# Mutations in an antibody Fv against a bacterial JAB domain-containing protein

The antibody covers a helix and the neighbouring strands and loops of its target, a bacterial JAB domain-containing protein. All structures and outcomes described here are computational predictions, and none comes from an experiment.

Target sequence: MKLSKKIKDAIIKHRDACLPRECCGLIVGSMYVPCDNIASEGFELCPKSYVQAARQGAIRAVVHSHPDGDCMPSDMDRAQMRLHGVPWVIVGQNGDFGVYGAGGEND

Starting Fv: VH: EVQLVQSGAEVKKPGSSVKVSCKASGYTFTRALIHWVRQAPGQGLEWIGEILPLFDAANYNQKFKDRATLTVDKSTSTAYMELSSLRSEDTAVYYCARNGFYDDGGSGMDIWGQGTLVTVSS VL: DIQMTQSPSSVSASVGDRVTITCKASQGISNYLAWYQQKPGKSPKLLIYAAGNLASGVPSRFSDSGSGTDFTLTISSLQPEDFATYFCQQSGGDPLTFGGGTKVEIK

Folding the sequences together gives this model.
Amino acid sequence: MKLSKKIKDAIIKHRDACLPRECCGLIVGSMYVPCDNIASEGFELCPKSYVQAARQGAIRAVVHSHPDGDCMPSDMDRAQMRLHGVPWVIVGQNGDFGVYGAGGEND
Amino acid sequence: EVQLVQSGAEVKKPGSSVKVSCKASGYTFTRALIHWVRQAPGQGLEWIGEILPLFDAANYNQKFKDRATLTVDKSTSTAYMELSSLRSEDTAVYYCARNGFYDDGGSGMDIWGQGTLVTVSS
Amino acid sequence: DIQMTQSPSSVSASVGDRVTITCKASQGISNYLAWYQQKPGKSPKLLIYAAGNLASGVPSRFSDSGSGTDFTLTISSLQPEDFATYFCQQSGGDPLTFGGGTKVEIK
Repeated sequence: MKLSKKIKDAIIKHRDACLPRECCGLIVGSMYVPCDNIASEGFELCPKSYVQAARQGAIRAVVHSHPDGDCMPSDMDRAQMRLHGVPWVIVGQNGDFGVYGAGGEND
Repeated sequence: EVQLVQSGAEVKKPGSSVKVSCKASGYTFTRALIHWVRQAPGQGLEWIGEILPLFDAANYNQKFKDRATLTVDKSTSTAYMELSSLRSEDTAVYYCARNGFYDDGGSGMDIWGQGTLVTVSS
Repeated sequence: DIQMTQSPSSVSASVGDRVTITCKASQGISNYLAWYQQKPGKSPKLLIYAAGNLASGVPSRFSDSGSGTDFTLTISSLQPEDFATYFCQQSGGDPLTFGGGTKVEIK
């Protein structure tokens, strides 16, 4: 899965708006849709915001940020990737992107 | 081919519950919303709610929030709608419908189940 | 709730006629409008999504126009298979709501 400049720019804009907290969202069709992170640390789904994002089309990936770290998945992130069985995107502090398959392995 | 196949017609007494199933095939079940919509005889369409199977996340029309429960079974690609405390005005055809797969951002229910008639009579 | 006011409630028309159906939202819904066709005893069929996008396999005689609150479905030259009831549906707000329908009948 390759990320367009449009998607990357939207993710970074959302990450910056959410600092110091993690941002989260979905890649739906050809666009990034910001969602609400209800966790004080890490990320936790806001069910309503994810459901409303999914109205716009098929979910292609789940996205979250590491505002104080690199784009590598934690053990918790890898567990979530396996649990949900969907591609995952992590943006790091430096604006680098990691794109991972459904099992949390590098693609 | 993409299909949503629903369970058969049901006749229920007032005060009871009904659970309608909707089995999906031909696409990745977890990636699209399933909507539930009903149509009373000679009436228009009424949205009950929606569920995102990926996260087991449901959103309800407030009219139904106290009585409707939407669930999924990912292992069988099946969505369920349960409606409790049935009344005669709940007599309707109940549909499941998939939210469409749109590349450029879209909204619409592109695949519908065949419908399940639920009749509530004393 | 966003009320969808659809008119007319019925229209009597001949094969070859141009048929126009209107749908008005009680508040702005951007382009989050869909049109459906329903024949007696059948499930609805999606015609148009996101106002202006023709669903797969739908003939080009179907089109729509509008945005915000006022929307129009047009059948440019009515065919025998087009005698049905037509519904609009908004997804710009919660709950999702449908128009009351327009029955297109043989004159």

Residues are numbered sequentially along each chain, not by an antibody scheme. In the starting model, heavy-chain L33, L52, L54 and F55 cover a largely nonpolar target patch that includes Y50, V51, A54, I59 and V86. Target R55 forms salt bridges with heavy-chain E50 and light-chain D94. Each candidate is built on, and compared with, the best design so far, called the incumbent.

## Heavy-chain E50Y

Heavy-chain E50Y greatly reduces predicted binding. In the incumbent, this CDR-H2 glutamate rests against target V51 and pairs with the positive charge of target R55. With tyrosine, the antibody cannot be placed reliably on the target. Loss of the salt bridge and the bulk of the ring are both plausible causes.

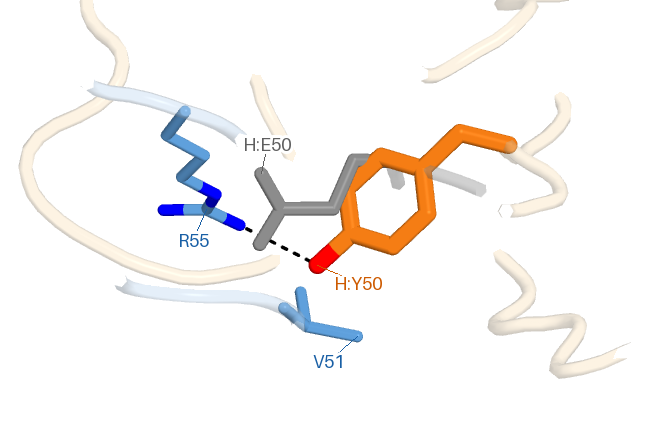
Heavy-chain E50Y beside target V51 and R55, with the old side chain in gray, the new one in orange and target residues in blue. Dashes in these pictures mark polar contacts in a single prediction; the text follows the consensus of the predictions, so the two can differ.

## Heavy-chain N99E with light-chain S30G/Y32L

The candidate combining heavy-chain N99E with light-chain S30G/Y32L is inferior by the score. In CDR-H3, glutamate still lies against target R55 but lacks the asparagine's hydrogen bond to its backbone. In CDR-L1, position 30 has no stable target contact before or after, and Y32L removes a marginal one with target Q56. The individual effects cannot be separated.

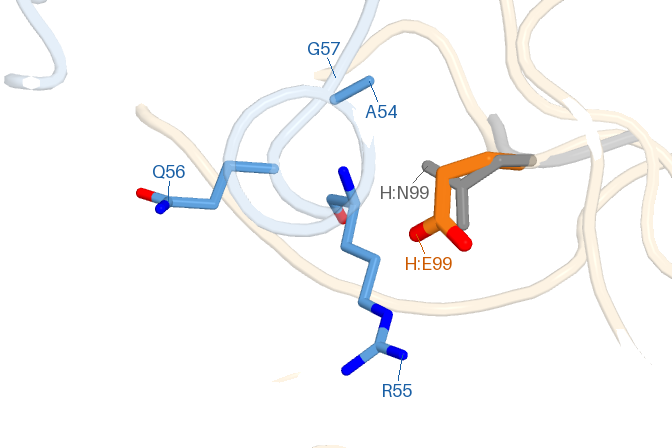
Heavy-chain N99E with target A54, R55, Q56 and G57.

## Heavy-chain N99D/F101H/G106T

Heavy-chain N99D/F101H/G106T, all in CDR-H3, is predicted to weaken binding. Positions 99 and 106 lose their hydrogen bonds to the backbone of target R55 and Q56, respectively, and H101 only grazes target A58, where phenylalanine packs. Heavy-chain D103 also loses its backbone-to-backbone bond with target S30. New packing by heavy-chain Y102 and S107 apparently does not compensate.

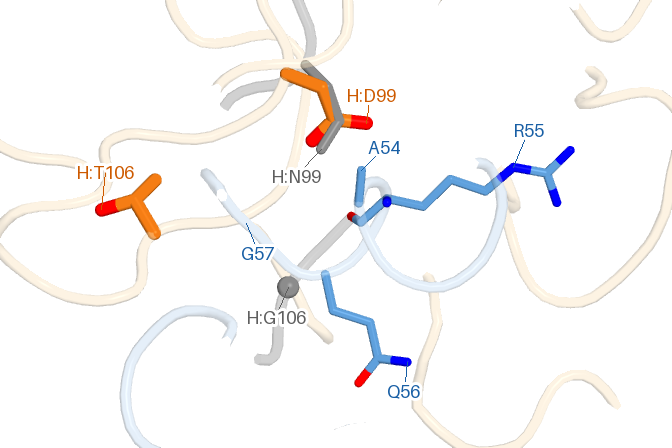
Heavy-chain N99D/G106T near target residues A54 to G57.

## Heavy-chain L52D/Y102N/S107Q

Predicted binding is sharply reduced by heavy-chain L52D/Y102N/S107Q, and no dependable model of the complex emerges. In the incumbent, L52 of CDR-H2 sits among target Y50, A54 and I59, while the two CDR-H3 residues only skim the surface. Burying a carboxylate in that nonpolar patch is probably costly, although L52D is not tested alone.

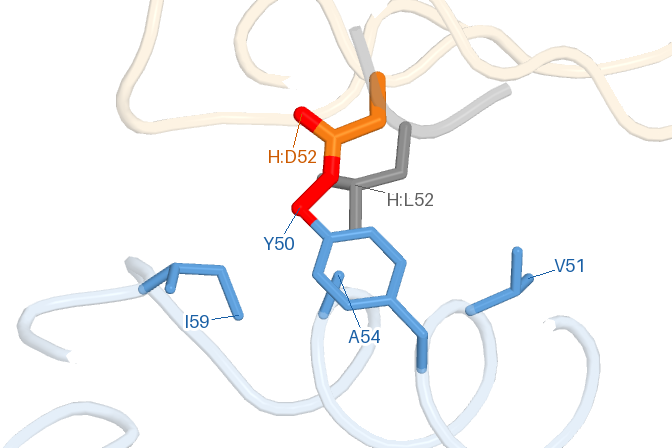
Heavy-chain L52D with target Y50, V51, A54 and I59.

## Heavy-chain L33V/L52I with light-chain G93W

Heavy-chain L33V/L52I with light-chain G93W is far inferior by the score. Heavy-chain L33, in CDR-H1, normally meets target V51, A54 and R55, next to the patch under L52. Light-chain G93, in CDR-L3, lies just within reach of target R55. The candidate's binding geometry is uncertain, so poorer packing by the β-branched residues and crowding by tryptophan both remain possible.

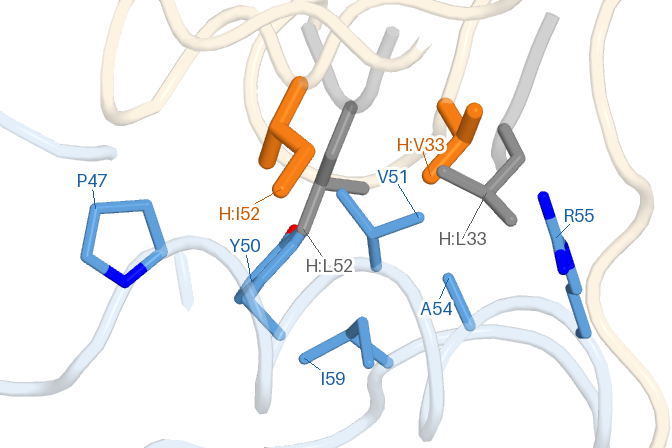
Heavy-chain L33V/L52I with target P47, Y50, V51, A54, R55 and I59.

## Heavy-chain R31N/L52M/N99D

With heavy-chain R31N/L52M/N99D, binding is predicted to weaken greatly, and the starting design remains the incumbent. The original residues span all three heavy-chain CDRs: R31 hydrogen-bonds to the backbone of target I59, L52 covers the nonpolar patch, and N99 bonds to the backbone of target R55. The mutant has no trustworthy placement, so its contacts cannot identify a cause.

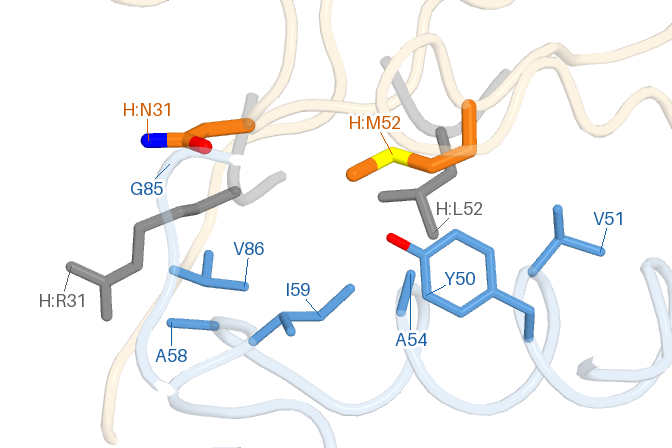
Heavy-chain R31N/L52M with target residues including Y50, A54, I59 and V86.

## Heavy-chain Y102Q

Heavy-chain Y102Q improves predicted binding and is carried forward. The CDR-H3 tyrosine brushes target G29, Q56, G57 and A58, and glutamine keeps all of these faint contacts except the last. No new interaction explains the gain. A smaller, flexible polar side chain may simply suit this edge of the interface.

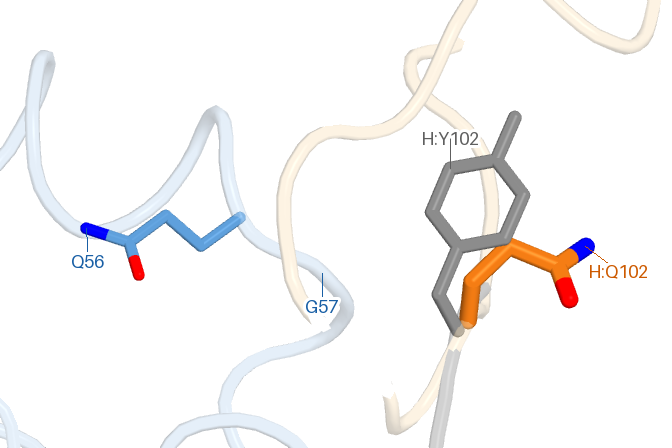
Heavy-chain Y102Q beside target Q56 and G57.

## Heavy-chain A57L

The heavy-chain A57L candidate is superior by the score and becomes the incumbent. Alanine at this CDR-H2 position reaches only target P47, whereas leucine also meets target L45, a contact that heavy-chain F55 gives up. The longer side chain probably covers this nonpolar spot at the start of the target helix more fully.

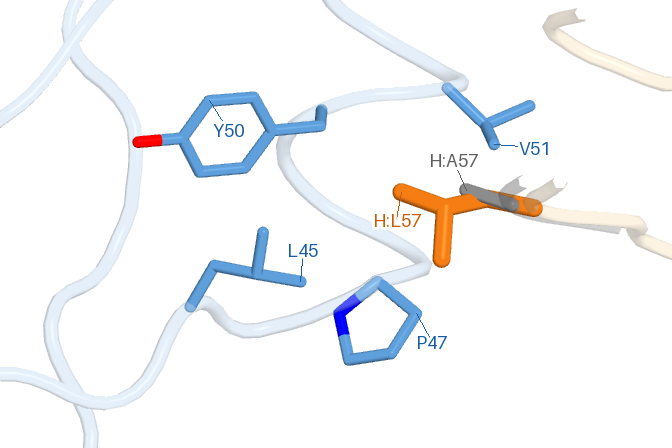
Heavy-chain A57L with target L45, P47, Y50 and V51.

## Heavy-chain N99T/F101P/S107R

Heavy-chain N99T/F101P/S107R is predicted to strengthen binding, and all three mutations are kept. T99 stays against target R55 but lacks the asparagine's hydrogen bonds to the backbone of target A54 and R55. P101 makes only light contact with target G57 and A58. Where S107 offers a hydrogen bond to the backbone of target R55, R107 bonds to it backbone to backbone and packs along target R55 and Q56, despite bringing two positive charges close together.

Elsewhere, heavy-chain Q102 gains packing against target V28 and a hydrogen bond to the backbone of target S30, while heavy-chain D103 loses its backbone pairing with that serine. Heavy-chain R31 trades one hydrogen bond to target I59 for packing, and no longer sits near the like charge of target R60. The gain may reflect a better-seated CDR-H3, but no single mutation can be credited.

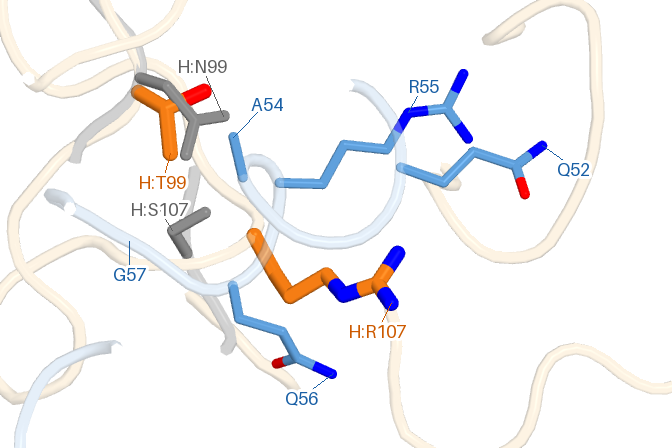
Heavy-chain N99T/S107R with target Q52, A54, R55, Q56 and G57.

## Heavy-chain L54F/L57I/N59Q

A large reduction in predicted binding follows heavy-chain L54F/L57I/N59Q in CDR-H2. F54 reaches target V62 but loses the leucine's contact with target I59 and its backbone hydrogen bond to target H84. I57 exchanges target L45 for V51. Q59 adds contact with target K48, and heavy-chain R107 gains a hydrogen bond to target Q56. The leucines' fit may matter more than these additions, though the three mutations are not resolved individually.

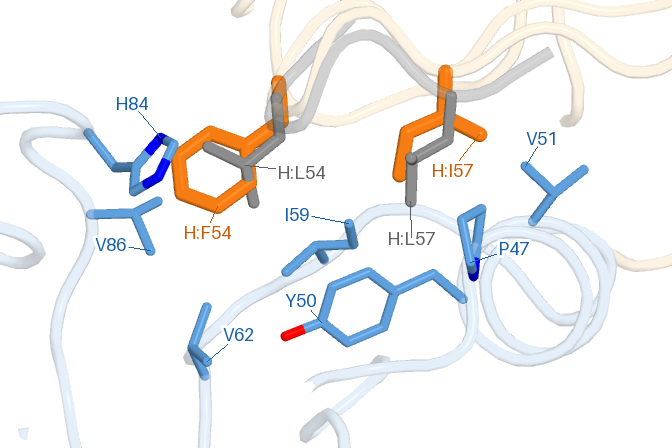
Heavy-chain L54F/L57I with target residues including P47, V51, I59, V62 and H84.

## Heavy-chain G106T

On its own, heavy-chain G106T is far inferior by the score. Both residues make only glancing contact with target R55, Q56 and G57. Further along the loop, however, heavy-chain Q102 loses its hold on target V28, S30 and M31. Glycine probably permits a CDR-H3 backbone shape that the more restricted threonine disfavors.

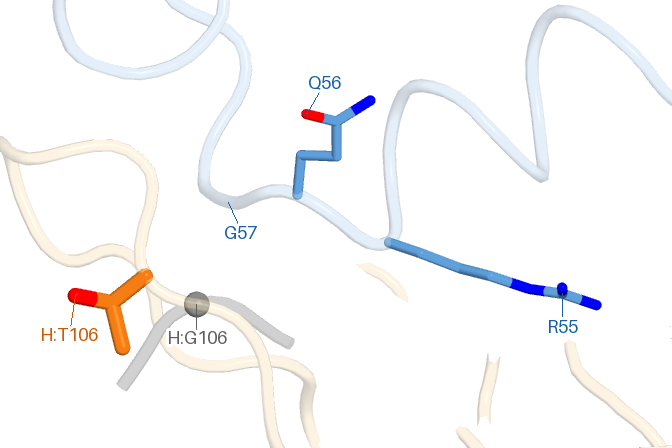
Heavy-chain G106T next to target R55, Q56 and G57.

## Heavy-chain L33V

Heavy-chain L33V alone is predicted to weaken binding severely. Leucine lies against target A54 and R55 in the incumbent, and with valine the complex is no longer modelled with confidence. Valine is shorter and branches nearer the backbone, so it may fail to reach the helix. This mutation could also account for the earlier result with heavy-chain L33V/L52I and light-chain G93W, though the other two need not be harmless.

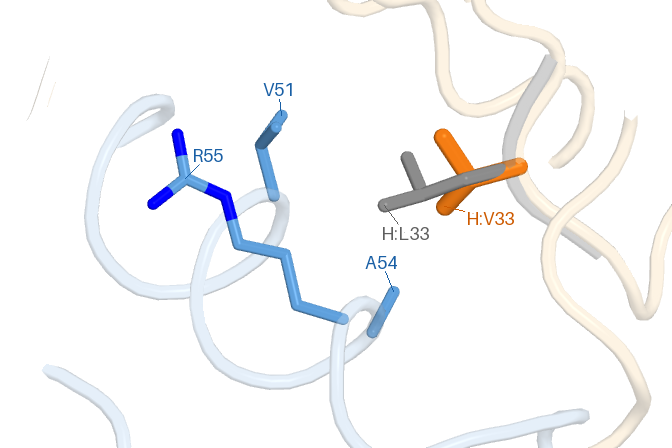
Heavy-chain L33V, laid onto the earlier design's pose, with target V51, A54 and R55.

## Heavy-chain R31K/L57S/R107S

Predicted binding is greatly reduced with heavy-chain R31K/L57S/R107S. K31 keeps the backbone hydrogen bond with target I59 but not the packing. S57 hydrogen-bonds to target Y50 and leaves target L45 and P47, while S107 retains contact with target R55 but loses Q56. Heavy-chain F55 also loses target V62, and heavy-chain Q102 loses target V28 and S30. The cost plausibly comes from thinner packing at several sites.

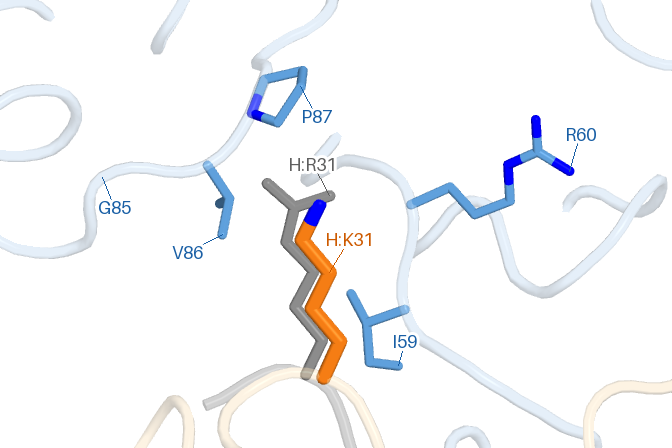
Heavy-chain R31K with target I59, R60, G85, V86 and P87.

## Light-chain G52S

Light-chain G52S leaves predicted binding essentially unchanged, and the incumbent stays. Neither glycine nor serine at this CDR-L2 position makes a lasting contact with the target, which is consistent with the neutral result.

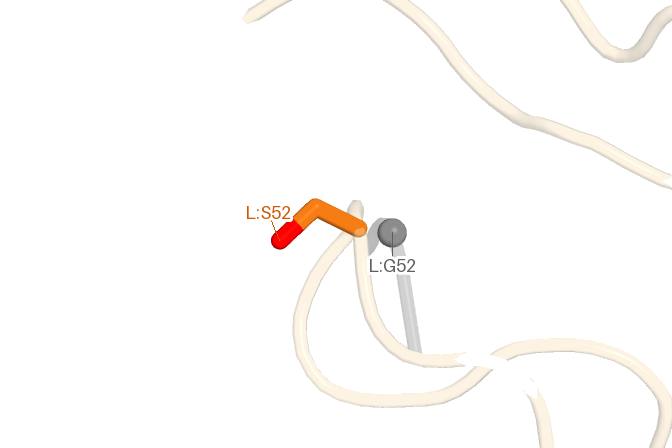
Light-chain G52S, with no target residue near enough to be drawn.

## Heavy-chain R31K/Q102Y/R107T

The heavy-chain R31K/Q102Y/R107T candidate is markedly inferior by the score. K31 preserves both the backbone bond and the packing with target I59. Y102 loses the glutamine's contacts with target V28, S30 and M31, and T107 scarcely reaches target R55 and Q56. Light-chain Y32 loses its hydrogen bond to target Q56, although heavy-chain D103 gains one to target S30. The contacts point toward the CDR-H3 mutations without isolating either.

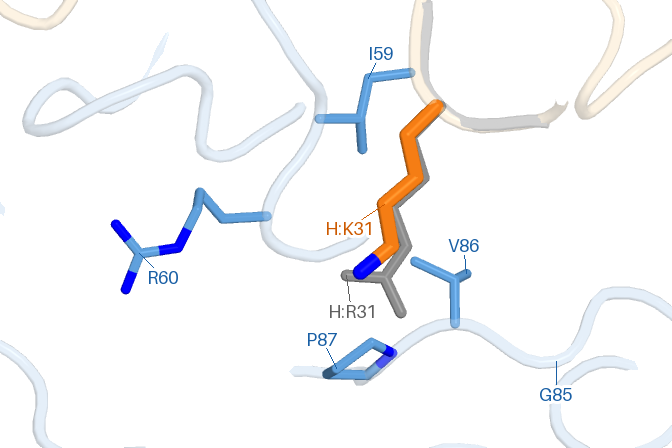
Heavy-chain R31K near target I59, R60 and the G85 to P87 loop.

## The resulting design

The best design carries heavy-chain A57L/N99T/F101P/Y102Q/S107R with an unchanged light chain. It is far superior to the starting design by the score, and its interface is predicted with confidence.

Final Fv: VH: EVQLVQSGAEVKKPGSSVKVSCKASGYTFTRALIHWVRQAPGQGLEWIGEILPLFDLANYNQKFKDRATLTVDKSTSTAYMELSSLRSEDTAVYYCARTGPQDDGGRGMDIWGQGTLVTVSS VL: DIQMTQSPSSVSASVGDRVTITCKASQGISNYLAWYQQKPGKSPKLLIYAAGNLASGVPSRFSDSGSGTDFTLTISSLQPEDFATYFCQQSGGDPLTFGGGTKVEIK

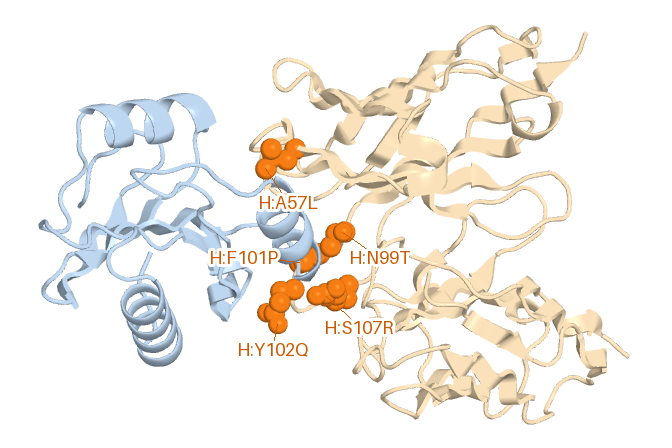
The whole final complex, with the target in pale blue, the antibody in pale orange and side chains that differ from the start as orange spheres.

## What the predictions favor against this target

The predictions favor closely fitted nonpolar side chains over the target helix and the patch beside it. Heavy-chain L33 covers target A54 and R55, and heavy-chain L57 covers target L45 and P47, with single mutations supporting leucine at both positions. Heavy-chain L52, L54 and F55 complete the cover over target Y50, I59, V62, H84 and V86.

Target R55 is the polar centre, held by the acidic heavy-chain E50 and light-chain D94 and flanked by heavy-chain T99 and R107. In CDR-H3, the models prefer glutamine over tyrosine at 102, where it ultimately reaches target V28, S30 and M31, and glycine over threonine at 106. The loop's T99, P101 and R107 are supported only as a set.

The clearest heavy-chain changes to avoid are shortening L33 to valine, replacing E50 with tyrosine and putting threonine at 106. Acidic residues at heavy-chain 99 and replacements of heavy-chain L52 or L54 also accompany weaker predicted binding, although each is tested only alongside other mutations.